The target is xylosidase arabinofuranosidase from Colletotrichum, possibly just one domain of it.

Target sequence: MRLTASRANLTTDLNFNTSTEGVTALFRRQEHTYFNFSVDLQLGFGKSSGDEMGISHFGTPDQHADLGIVHLEDVYESAGKLKPYLRVRARSVNVFTAPEPTTTPVPEGWLGDPIRLRISPRNESHYEFFASSVGQNGKEEAIGLYSTALLSGDGAGTGGVLGIYATTNGGIYPFDGYVSRWRYQPVAQQVGYNSTIFVPT

Starting minibinder: SRELDLTTTPDVDEDGNPITVVRLSVDGEEVLTFRVSPDGKVTTTATLELEDPPEYETIEFLDPPPGGSSRLLETTLPKELLD

All structures here are computed rather than measured, as is every verdict on whether a change strengthens, weakens or maintains binding.

The first trial makes the swaps L6->F and T7->I in the starting binder, our initial template (the best design so far). On its first strand, L6 lies against target L3, T24 and L26, and T7 against target T4. What happens to binding? Predicted binding decreases, so the template stays. Both new residues keep the old contacts and F6 adds target A25, but binder T8 slips off target T24. The added bulk may disturb the strand's fit.

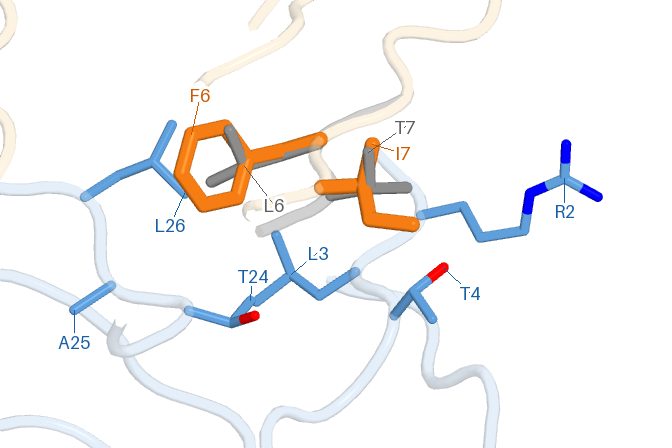
L6->F and T7->I beside target L3, T4 and T24 to L26, with old side chains gray, new ones orange and target residues blue. Each close-up shows one of several predicted models, with close polar atoms joined by dashes; the text goes by what most predictions agree on, which may be fewer bonds.

On the binder's fifth strand, I59 rests on target L26, while P64 grazes target E21 and G22. Does I59->V with P64->I enhance affinity? Yes, it is predicted to, and this becomes the template. V59 still meets L26, and I64 settles against target T12 and P61. That new nonpolar contact may explain the gain, though neither swap is tested alone.

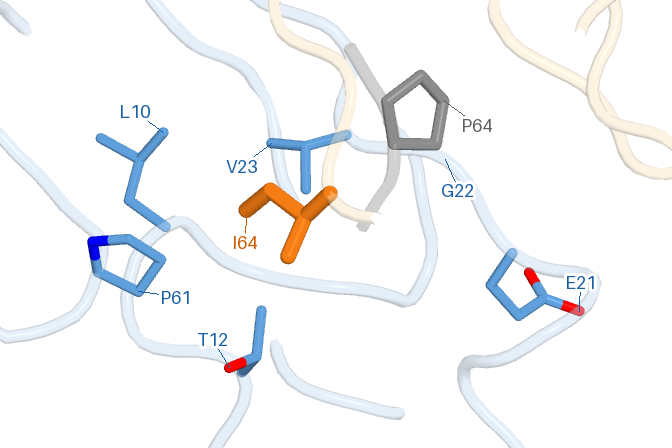
P64->I near target T12 and P61.

Binder P10 touches target T20, and V59 touches target L26. True or false: P10->R with V59->H binds about as well as the template? False; predicted binding is far worse, and both are dropped. R10 adds target E21, and H59 reaches target W182 and hydrogen-bonds to the backbone of target F27. However, binder E57 loses its hydrogen bond to W182, so the larger, polar histidine may crowd this patch.

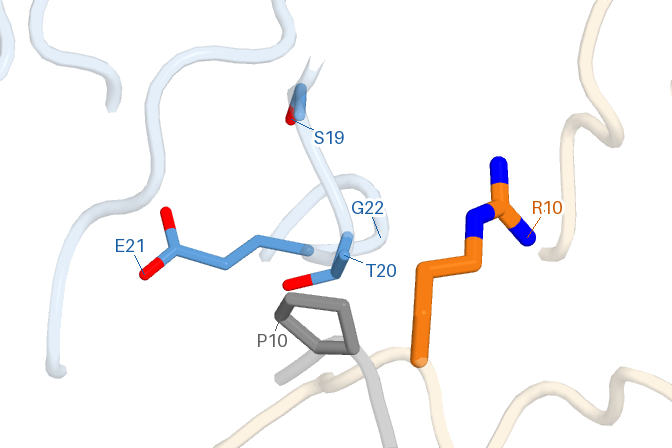
P10->R near target T20 and E21.

Binder L72, on the sixth strand, contacts target V161, and the terminal D83 forms a salt bridge with target R183. What do L72->R and D83->F do to binding? It decreases in the model, and the template stands. R72 trades V161 for a hydrogen bond to target T158, while F83 leans on target W182. Losing a hydrophobic contact may contribute, as may the broken backbone hydrogen bond between binder L82 and W182.

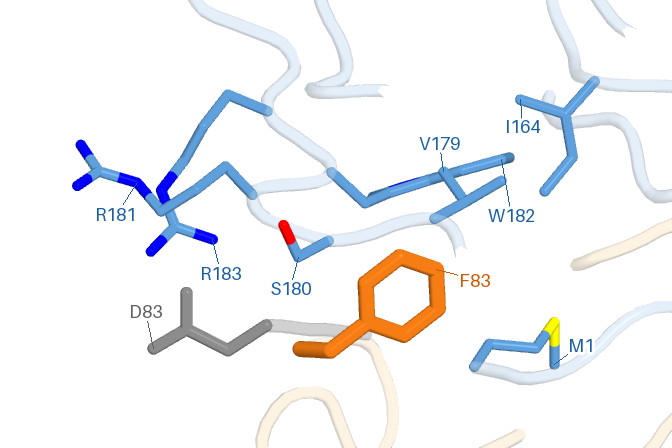
D83->F near target W182 and R183.

Binder T20, on the second strand, only skims target S19 to G22. Does T20->V enhance affinity? Yes, computed affinity rises, and the swap is kept. V20 fits against target T20 and G22. Valine is shaped like threonine with a methyl in place of the hydroxyl, which probably makes it easier to bury here.

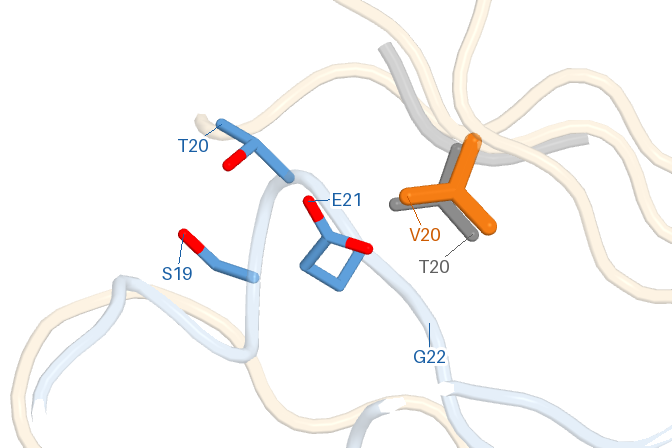
T20->V beside target T20 and G22.

Binder E57 makes a salt bridge with target R28 and a hydrogen bond with target W182, while F61 lies on target L26. Is it true that E57->R with F61->P leaves binding about equal? No; the variant is predicted to bind far worse and is discarded. The binder shifts, leaving R57 brushing target V161 and its P61 against target P61. Binder E60 loses its backbone pairing with target F27. Arginine could be repelled by R28, and proline, lacking a backbone NH, could distort the strand.

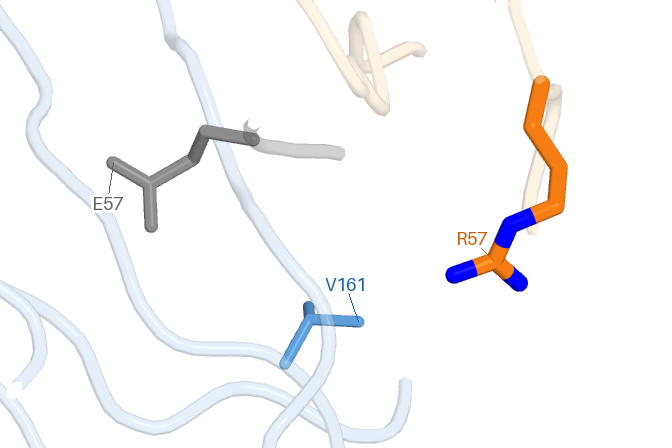
E57->R near target V161, with the old binder laid onto the new pose.

On the first strand, binder D5 forms a salt bridge with target R2. What happens to binding with D5->R? Predicted binding stays put, as does the template. R5 sits close to the like-charged R2 but finds a salt bridge with target D176, which may compensate.

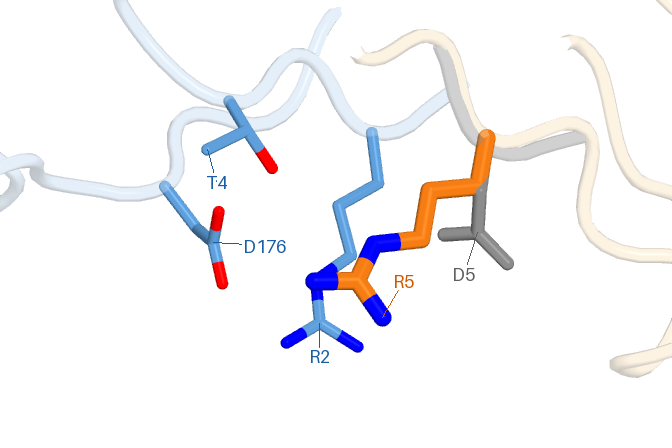
D5->R near target R2 and D176.

Binder T8 lies along target G22, V23 and T24, and L72 meets target V161. Does T8->V with L72->F improve affinity? Yes, the prediction improves, and both join the template. V8 keeps the same neighbours, while F72 covers target F58 as well as V161. Either the loss of a buried hydroxyl or the new aromatic contact could be responsible.

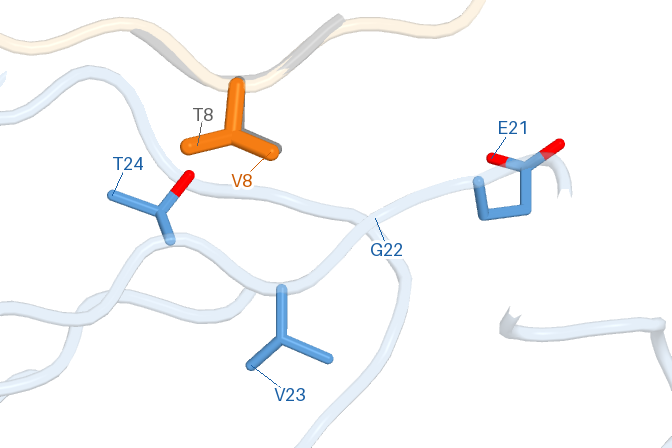
T8->V beside target G22, V23 and T24.

Binder E57 still engages target R28 and W182, and L62 nestles among target V23, F27 and F58. True or false: E57->A with L62->P binds about as well as the template? False; modelled binding is far weaker, and neither is kept. The binder moves, A57 holds no lasting contact, and P62 meets target A25 and F27. Stripping away the polar contacts and putting proline in the strand are both plausible causes.

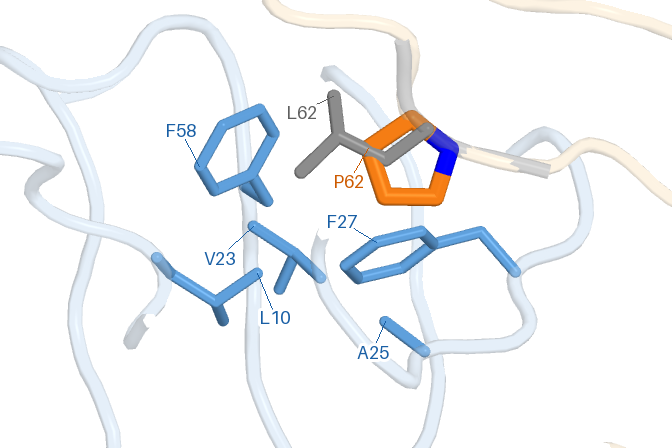
L62->P among target V23, A25, F27 and F58.

Binder D63, on the fifth strand, has no stable partner on the target. What does D63->H do to binding? Little changes in the prediction, so the template stays. H63 only grazes target S19, probably too lightly to matter.

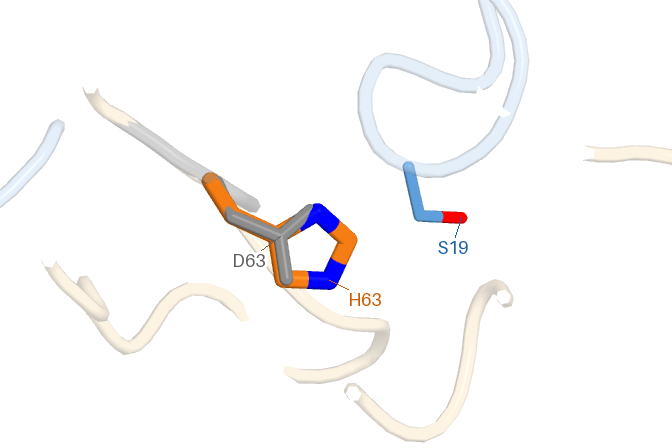
D63->H near target S19.

Binder E60 pairs backbones with target F27 and forms a salt bridge with target R29, while D83 forms one with target R183. Does E60->Q with D83->E enhance affinity? No, predicted affinity is comparable, and the template is unchanged. Both bridges vanish, but Q60 keeps the pairing and hydrogen-bonds to the R29 backbone. E83 merely skims target S180 to W182. These two bridges appear dispensable.

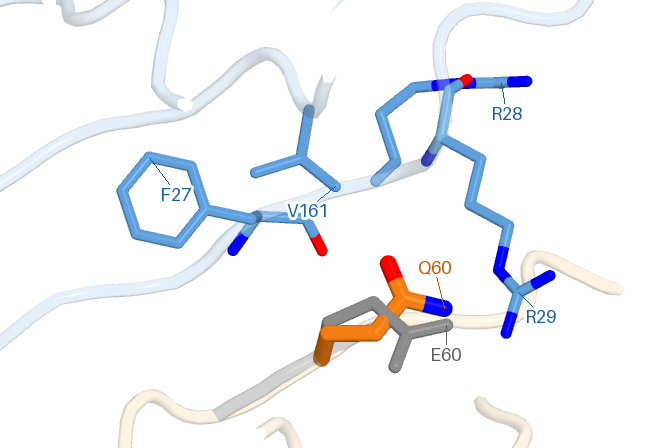
E60->Q beside target F27 and R29.

On the first strand, binder L4 touches target M1 and pairs backbones with target R2. Is it true that L4->F binds about equally? No; it is predicted to bind worse and is set aside. F4 makes the same contacts, so they do not explain the drop.

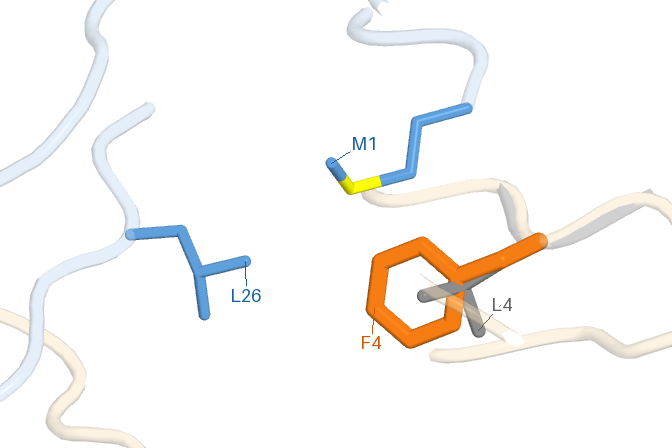
L4->F near target M1 and L26.

Binder E57 holds target R28 and W182, and S70, on the sixth strand, touches target P61. What happens with E57->Q and S70->Y? Computed binding holds level, and neither is adopted. Q57 loses the W182 bond but hydrogen-bonds to R28. Y70 adds target T60 and a hydrogen bond to the backbone of target G59. Either the charge at 57 matters little or the tyrosine offsets its loss.

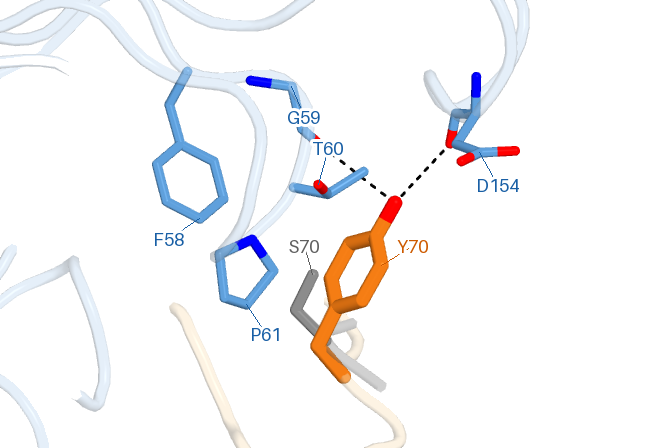
S70->Y near target G59, T60 and P61.

Binder L48, in a loop, makes no steady contact with the target, and P65, on the fifth strand, just brushes target S19. Does L48->D with P65->K enhance affinity? Yes, by prediction, and this becomes the template. Neither position gains a contact, although binder D83 picks up a backbone hydrogen bond to target R181. The local contacts leave the gain unexplained.

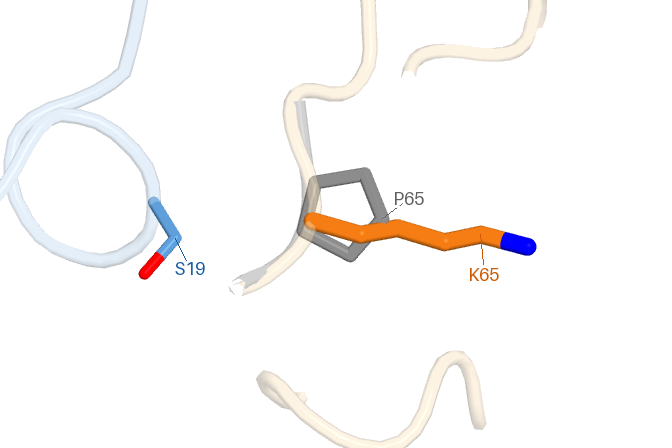
P65->K near target S19.

Binder P66, in a loop, rests on target S19. True or false: P66->E binds about as well as the template? True, the predictions are about equal, and proline stays. E66 makes only glancing contact with target N17 and S19, suggesting that this position contributes little.

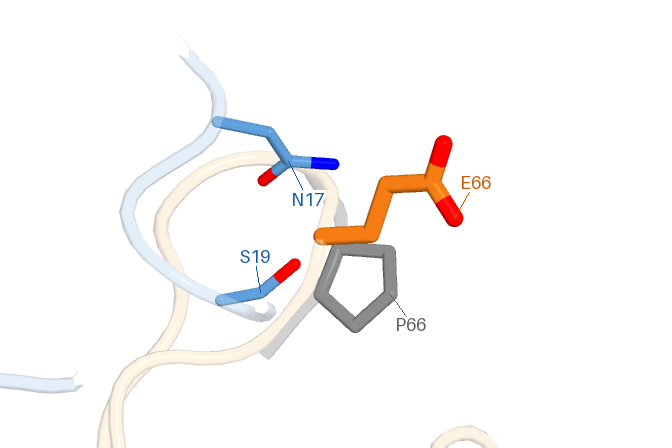
P66->E near target N17 and S19.

The best design carries T8->V, T20->V, L48->D, I59->V, P64->I, P65->K and L72->F, and is predicted to bind far better than the start.

Final sequence: SRELDLTVTPDVDEDGNPIVVVRLSVDGEEVLTFRVSPDGKVTTTATDELEDPPEYETVEFLDIKPGGSSRFLETTLPKELLD

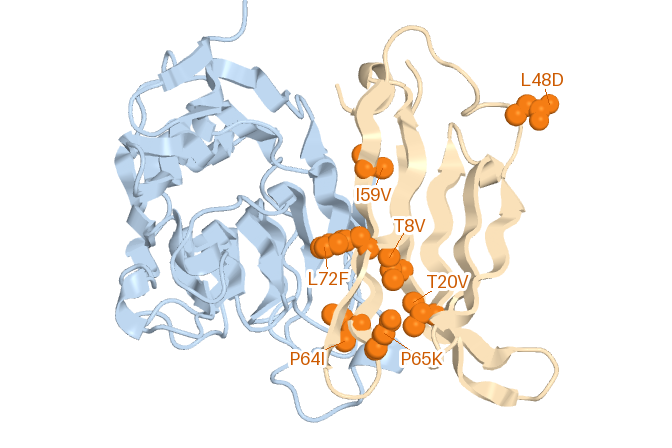
The final complex, with the target pale blue, the binder pale orange and changed side chains as orange spheres.

Against this target, the predictions favor two paired binder strands: L4 and L6 bonding to the backbone of target R2 and T4, and position 60 to that of target F27. They favor compact nonpolar side chains at binder 8 and 20, over target T20 to T24, and at 59, beside target L26. The preferred design also places isoleucine at 64, against target T12 and P61, and phenylalanine at 72, against target F58 and V161. Binder 57 appears to need a hydrogen-bonding partner for target R28, while the charges at 5 and 60 look negotiable.

The predictions disfavor phenylalanine at binder 4. Bulkier residues at 6 and 7, histidine at 59, arginine at 10, 57 or 72, and proline at 61 or 62 also look best avoided, though each is tested only alongside another swap.